The site on this DUF5659 domain-containing protein, from an Elusimicrobiota bacterium, posed a mixed chemical problem. A binder had to cover aromatic and aliphatic side chains on helices and strands, satisfy exposed backbone groups, and accommodate the charges among them. Every statement about structure or binding here rests on computation, with no experiment behind it.

Target sequence: MGSGFFLVRMRMKEINGSTAVTYSTRDYWLAGALLAAGHKLLRLDWQSGRAFFVFNDLEKCEQAAGAYWAGTLKVSAKVFTDALRTLKDRLYGNGYDKSRP

Starting nanobody: QVQLVESGGGLVQAGGSLRLSCAASGSILSAGGMGWYRQAPGKQREVVATSDSSGITNYADSVKGRFTISRDNDKNTVDLQMNNLKPEDTADYYCRAIYAADGSFYTSYWGQGTQVTVSS

Predicted complex (target, then binder):
Amino acid sequence: MGSGFFLVRMRMKEINGSTAVTYSTRDYWLAGALLAAGHKLLRLDWQSGRAFFVFNDLEKCEQAAGAYWAGTLKVSAKVFTDALRTLKDRLYGNGYDKSRP
Amino acid sequence: QVQLVESGGGLVQAGGSLRLSCAASGSILSAGGMGWYRQAPGKQREVVATSDSSGITNYADSVKGRFTISRDNDKNTVDLQMNNLKPEDTADYYCRAIYAADGSFYTSYWGQGTQVTVSS
């Protein structure tokens, strides 16, 4: 499993001179669940008008997403609804969108 | 398909008022969020005011107290009442709808714009 495999994964993306791998999803409900589970939302990207929710830590987000789809991810109901509101605020508060008509 | 048509732009003296209107057409009334954006010559497009599907509004600091966004879900329209206009409000104004037909995959739709010119 060694460093060779780890190096290939770490070459996917760089941020501020360090290697980072992000998780991206278009799914608003999944993004809300990830945020409620404590994963860090880094930004929203808009591509051709379509919103993408970008989180840090690809592997942890993939594990949580798998649990979400399997119906086994557990989060506080209040934290989840707060997370959904936060995502709505981010969706509507973005004043710059490079995917123009 | 969602189509957005803006109206109400024009030329006005500083201190005056204008009311912009945006009518959404097509088969979908639940747009998720609607708002007004503007782009002045040589500048990036910026948010002016937004109204989400729950009726919560947000305003750019530069327009608070002067502009009021209102939404009529029955008519599927969003209006922007602009009072005490200043020359720096001169811009093309765009209506935007942020919408997910399936409730999950949000997409942004833009109108063609209406020009507001505020003379000093």

Numbering is sequential along each chain and follows no antibody scheme. At the start, the nanobody's CDR3 residues Ser104, Tyr106 and Ser108 paired backbone to backbone with target Tyr28, Ala51 and Gly49, respectively, while binder Asp52 and Ile98 lay against target Tyr92. Each mutant was made from the best design so far, the parent, and compared with it.

## Ile56 to aspartate

Aspartate in place of Ile56, in CDR2, was predicted to be affinity-neutral. The isoleucine had only grazed target Arg85, whereas the aspartate formed a salt bridge with it. The cost of desolvating the charges may have cancelled the benefit, and Ile56 stayed.

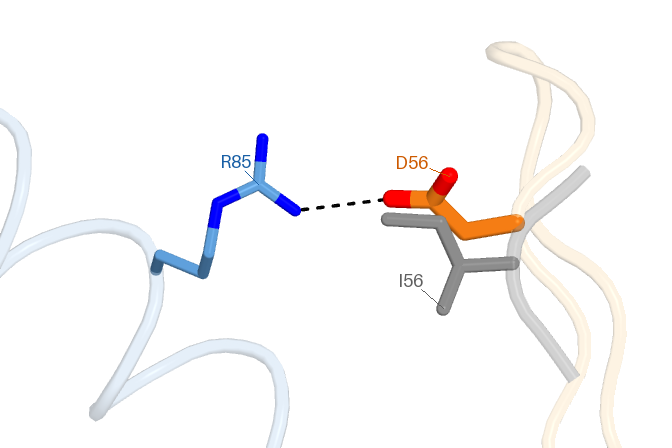
Aspartate in place of Ile56 beside target Arg85, with the old side chain gray, the new one orange and the target residue blue. Only one of the repeated predictions is pictured each time, with dashes for its possible hydrogen bonds; the description keeps to bonds found in a majority of the models.

## Thr107 to valine

With valine in place of Thr107, in CDR3, modelled binding showed a gain over the parent. Exchanging a hydroxyl for a methyl moved the packing from target Gly49 to Arg50, and binder Arg45 no longer sat near the like charge of target Arg100. Either effect could have helped. This mutant became the parent.

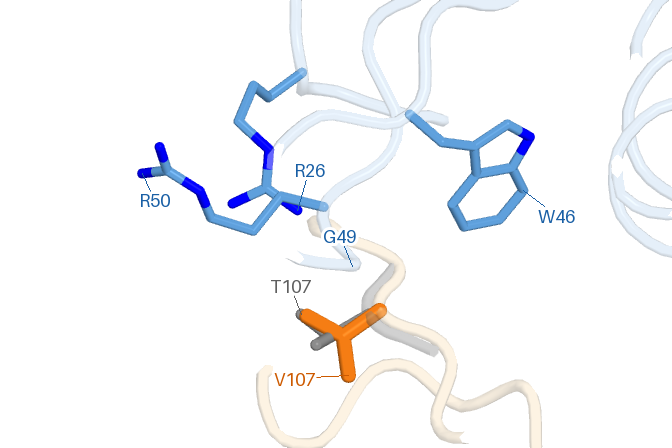
Valine in place of Thr107, with target Arg26, Trp46, Gly49 and Arg50.

## Gly103 to alanine

Alanine in place of Gly103, in CDR3, compromised predicted affinity. The glycine backbone had hydrogen-bonded to target Trp29, which the alanine merely brushed. The loop perhaps needed glycine's conformational freedom to make that bond, and the swap was dropped.

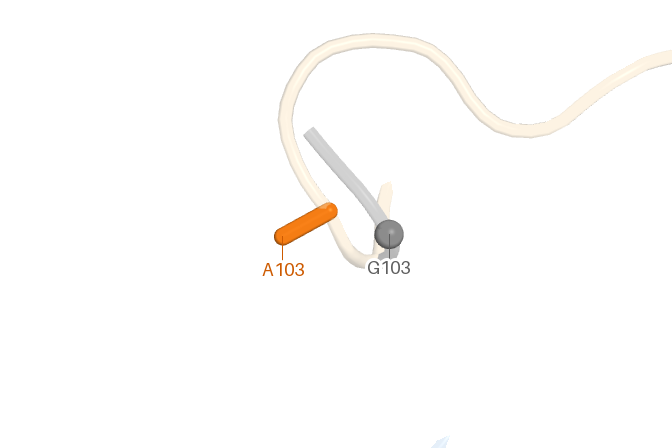
Alanine in place of Gly103, with no target residue near enough to draw.

## Thr50 to leucine

Leucine in place of Thr50, in CDR2, was computed to be strongly affinity-reducing. Threonine had rested against target Tyr92, but leucine made only glancing contact with Tyr92 and Gly93, and the pose shifted. Binder Ile98 gained contact with target Trp46, yet the larger side chain apparently fitted poorly. Thr50 stayed.

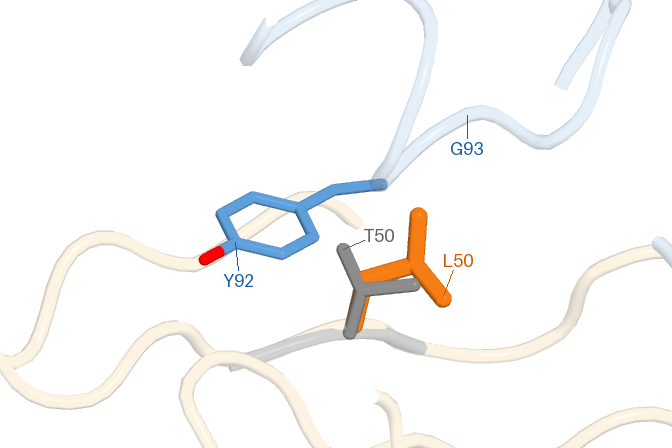
Leucine in place of Thr50 near target Tyr92 and Gly93, with the old binder laid onto the new pose.

## Ser108 to aspartate

For aspartate in place of Ser108, in CDR3, the result was a large loss of predicted binding. Packing against target Trp46 and the backbone bond to Gly49 both survived, but the carboxylate lay close to target Asp97. Repulsion was the likely cause, and the parent stood.

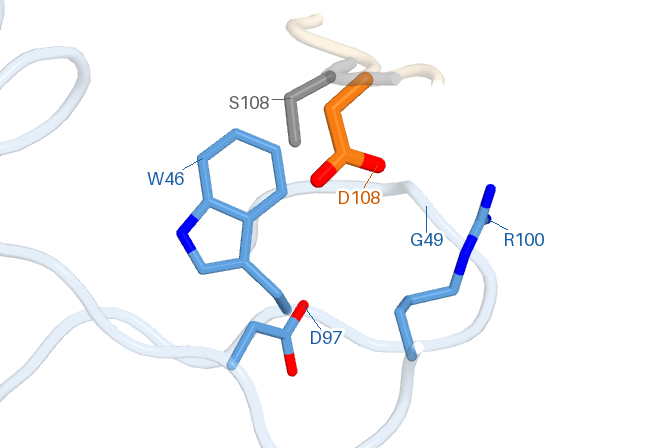
Aspartate in place of Ser108, with target Trp46, Gly49, Asp97 and Arg100.

## Val107 to glutamine

Glutamine in place of Val107 severely weakened modelled affinity. It kept valine's contact with target Arg50, added Gly49 and hydrogen-bonded to the Ser48 backbone, while binder Ser108 gained a bond to target Gly49. These added contacts did not explain the loss. Valine was retained.

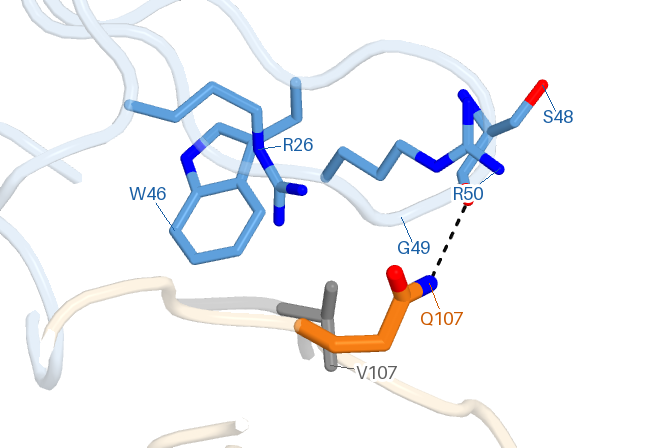
Glutamine in place of Val107, with target Arg26, Trp46, Ser48, Gly49 and Arg50.

## Ser108 to glycine

Glycine in place of Ser108 came out as sharply affinity-reducing in the prediction. The backbone bond to target Gly49 persisted, but the packing against Trp46 vanished with the side chain. Lost contact and a floppier backbone may both have contributed, and the swap was discarded.

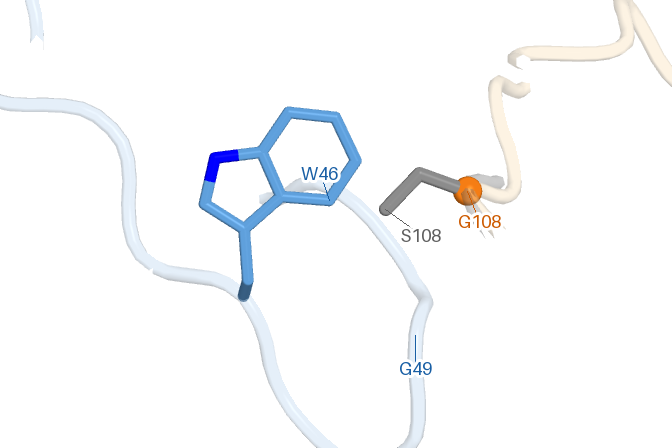
Glycine in place of Ser108 near target Trp46 and Gly49, with the old binder laid onto the new pose.

## Tyr106 to tryptophan

With tryptophan in place of Tyr106, in CDR3, computed binding improved on the parent. The residue kept its backbone bonds to target Arg26 and Ala51 and its packing against Tyr28 and Leu91, but traded contact with Lys88 for Tyr92. Binder Asp52 now packed against target Lys88 and formed a salt bridge with it, and binder Ser104 hydrogen-bonded to target Asp27. The broader indole plausibly suited this aromatic patch while freeing the lysine for a charged partner. The swap was carried forward.

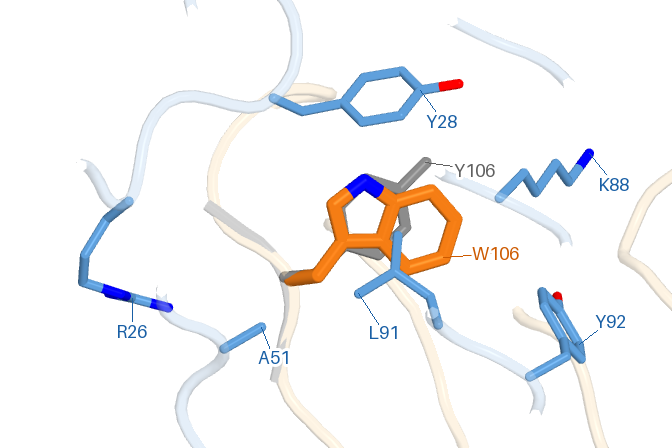
Tryptophan in place of Tyr106, with target Arg26, Tyr28, Ala51, Lys88, Leu91 and Tyr92.

## Gly33 to phenylalanine

Phenylalanine in place of Gly33, in CDR1, badly compromised expected affinity. The parent's glycine just reached target Tyr92, and the mutant could not be placed reliably on the target. There may have been no room for a ring, though no dependable contacts could confirm it. Gly33 stayed.

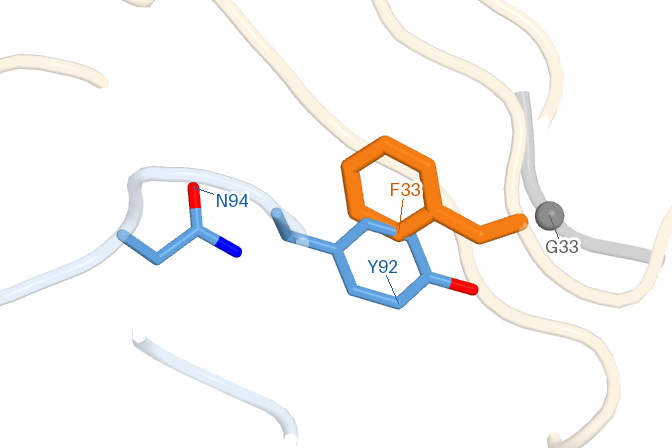
Phenylalanine in place of Gly33, laid onto the earlier design's pose near target Tyr92 and Asn94.

## Thr50 to proline

Proline in place of Thr50 was predicted to be heavily affinity-reducing. In this parent, threonine both packed against target Tyr92 and hydrogen-bonded to Asn94. Proline, lacking a hydroxyl, lost that bond and scarcely met Tyr92, and binder Asp52 stopped packing against target Lys88. Those losses probably accounted for the drop, and threonine was kept.

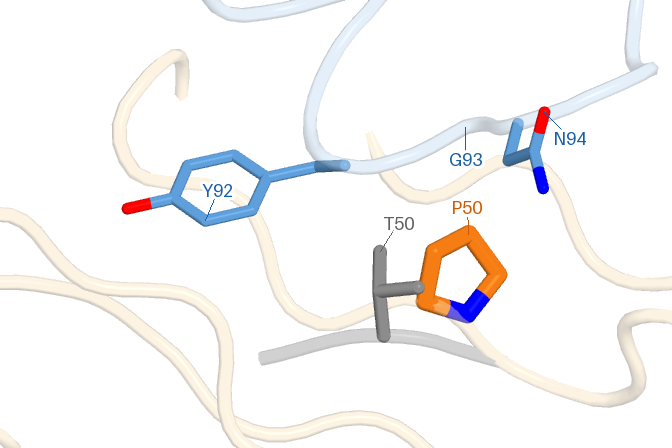
Proline in place of Thr50, with target Tyr92, Gly93 and Asn94.

## Ser108 to glutamine

For glutamine in place of Ser108, the result was a gain in modelled binding. It preserved the contact with target Trp46 and the backbone bond to Gly49, and now packed against Gly49 as well. That extra reach, without a charge, seemed to outweigh the loss of the bond between binder Ser104 and target Asp27. This mutant became the parent.

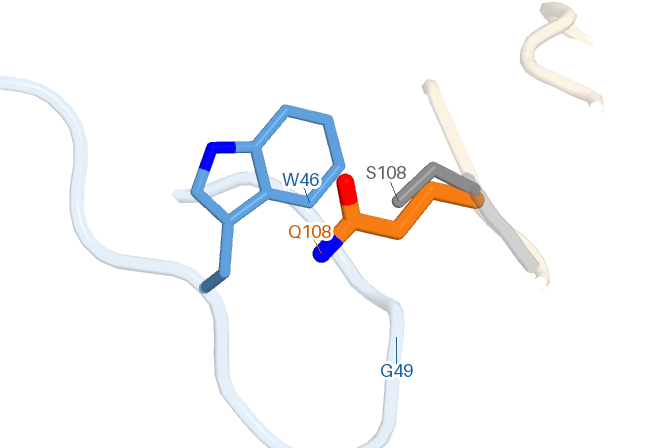
Glutamine in place of Ser108, with target Trp46 and Gly49.

## Ser104 to threonine

Threonine in place of Ser104, in CDR3, left predicted affinity about where it was. It retained the backbone pairing with target Tyr28, added packing against Asp27 and Trp29, and hydrogen-bonded to Trp29. The extra contacts brought no evident benefit, so serine stayed.

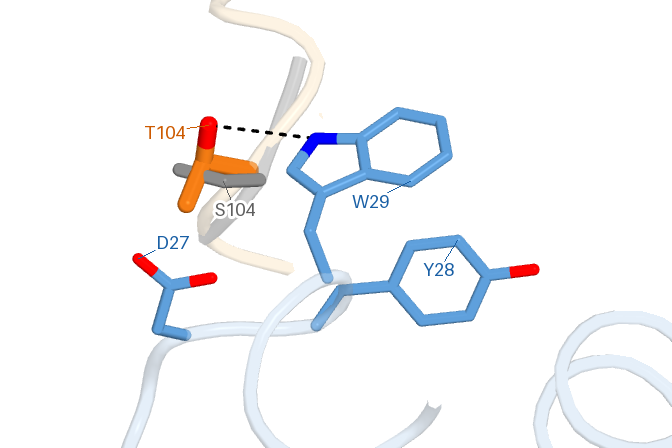
Threonine in place of Ser104, with target Asp27, Tyr28 and Trp29.

## Tyr59 to arginine

Arginine in place of Tyr59, in CDR2, was computed to be affinity-neutral. Neither side chain engaged the target consistently. Elsewhere, binder Tyr37 and Arg45 gained contacts with target Asn94, and binder Arg96 bonded to the backbone of target Gly93, while binder Trp106 lost its packing against target Tyr92. These shifts may have offset one another, and the parent stood.

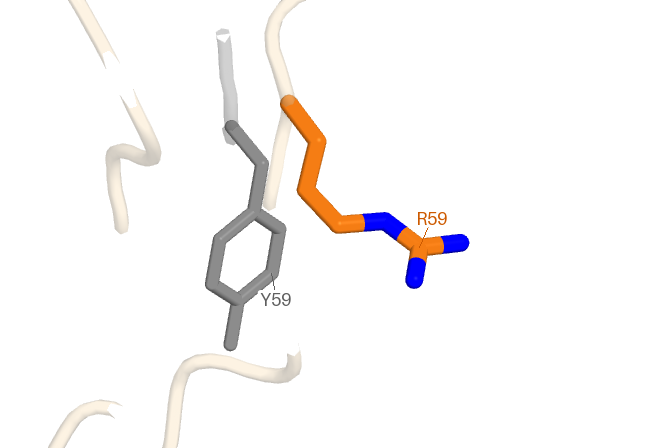
Arginine in place of Tyr59, with no target residue near enough to draw.

## Ser104 to asparagine

With asparagine in place of Ser104, expected binding was on a par with the parent. The asparagine hydrogen-bonded to target Asp27 and lay against Asp27 and Trp29, and binder Arg96 gained a bond to the backbone of target Tyr92. The backbone pairing with target Tyr28, shared by serine, threonine and asparagine, seemed to matter more than the side chain. Serine was kept.

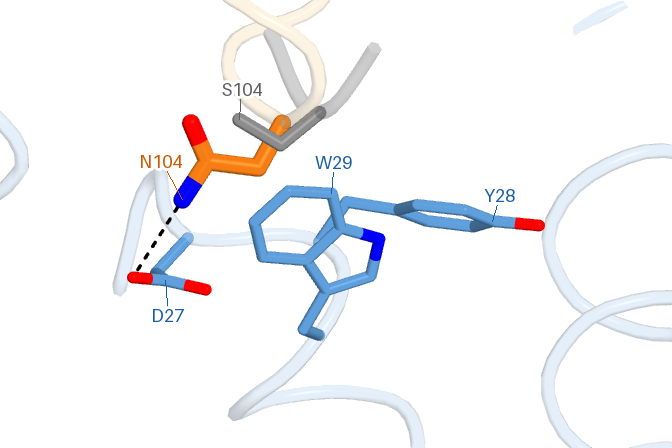
Asparagine in place of Ser104, with target Asp27, Tyr28 and Trp29.

## Gln108 to isoleucine

Isoleucine in place of Gln108 greatly reduced predicted affinity. Glutamine had engaged target Trp46 and Gly49, whereas this mutant yielded no trustworthy binding arrangement. Branching next to the backbone might have disturbed the pairing with Gly49, but that remained conjecture. Glutamine stayed.

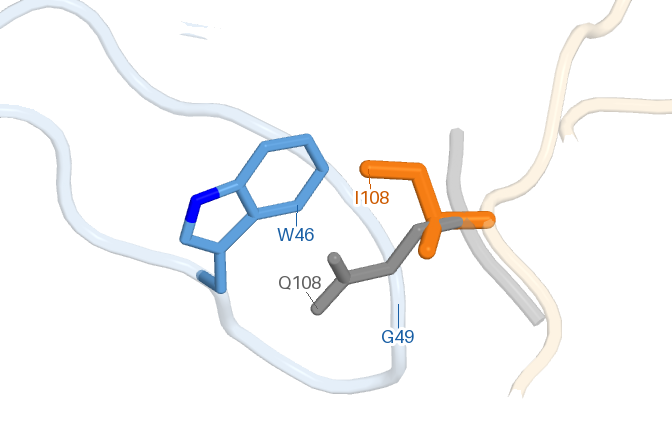
Isoleucine in place of Gln108, laid onto the earlier design's pose near target Trp46 and Gly49.

## Trp106 to isoleucine

Isoleucine in place of Trp106 was modelled as strongly affinity-reducing. It kept both backbone bonds and the contacts with target Tyr28 and Leu91, and added packing against Trp46, Ala51 and Phe53. However, it lost target Tyr92, and binder Val47 and Ile98 came away from target Gly93 and Trp46, respectively. Hydrophobicity alone apparently could not replace a broad ring, and tryptophan was retained.

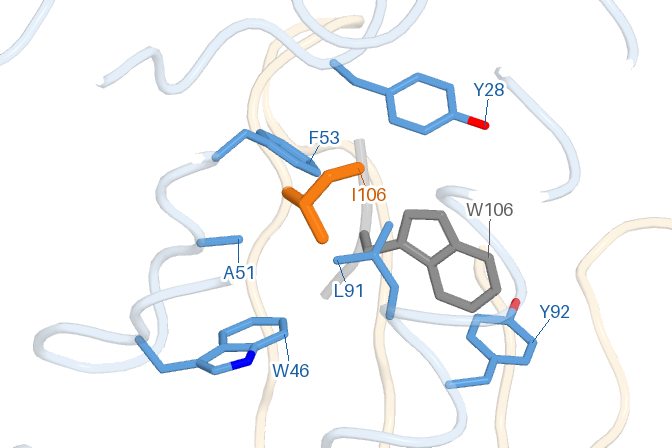
Isoleucine in place of Trp106, with target Tyr28, Trp46, Ala51, Phe53, Leu91 and Tyr92.

## The final design and the target's preferences

The best design carried valine in place of Thr107, tryptophan in place of Tyr106 and glutamine in place of Ser108. It was predicted to bind far better than the starting nanobody, with a confidently modelled interface.

Final sequence: QVQLVESGGGLVQAGGSLRLSCAASGSILSAGGMGWYRQAPGKQREVVATSDSSGITNYADSVKGRFTISRDNDKNTVDLQMNNLKPEDTADYYCRAIYAADGSFWVQYWGQGTQVTVSS

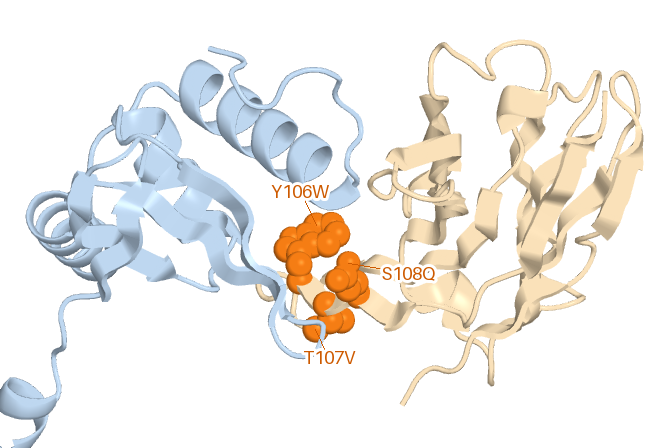
The whole final complex, with the target pale blue, the binder pale orange and the side chains that differ from the start as orange spheres.

The predictions favored a CDR3 that paired its backbone with target Tyr28, Ala51 and Gly49 through binder positions 104, 106 and 108. On that footing, they preferred a large aromatic at 106 against target Tyr28, Leu91 and Tyr92, a compact nonpolar residue at 107, and a neutral side chain at 108, unbranched near the backbone, that reached target Trp46 and Gly49. Around target Tyr92, the interface rested on a small hydroxyl-bearing residue at binder position 50, hydrophobic Ile98, and Asp52, which also paired with target Lys88.

The predictions disfavored enlarging the binder's glycines at 33 and 103, along with leucine or proline at 50, isoleucine at 106, glutamine at 107, and aspartate, glycine or isoleucine at 108. Positions 56, 59 and 104 tolerated the swaps tried but gained nothing, so an extra hydrogen bond or salt bridge was not in itself enough to improve predicted binding.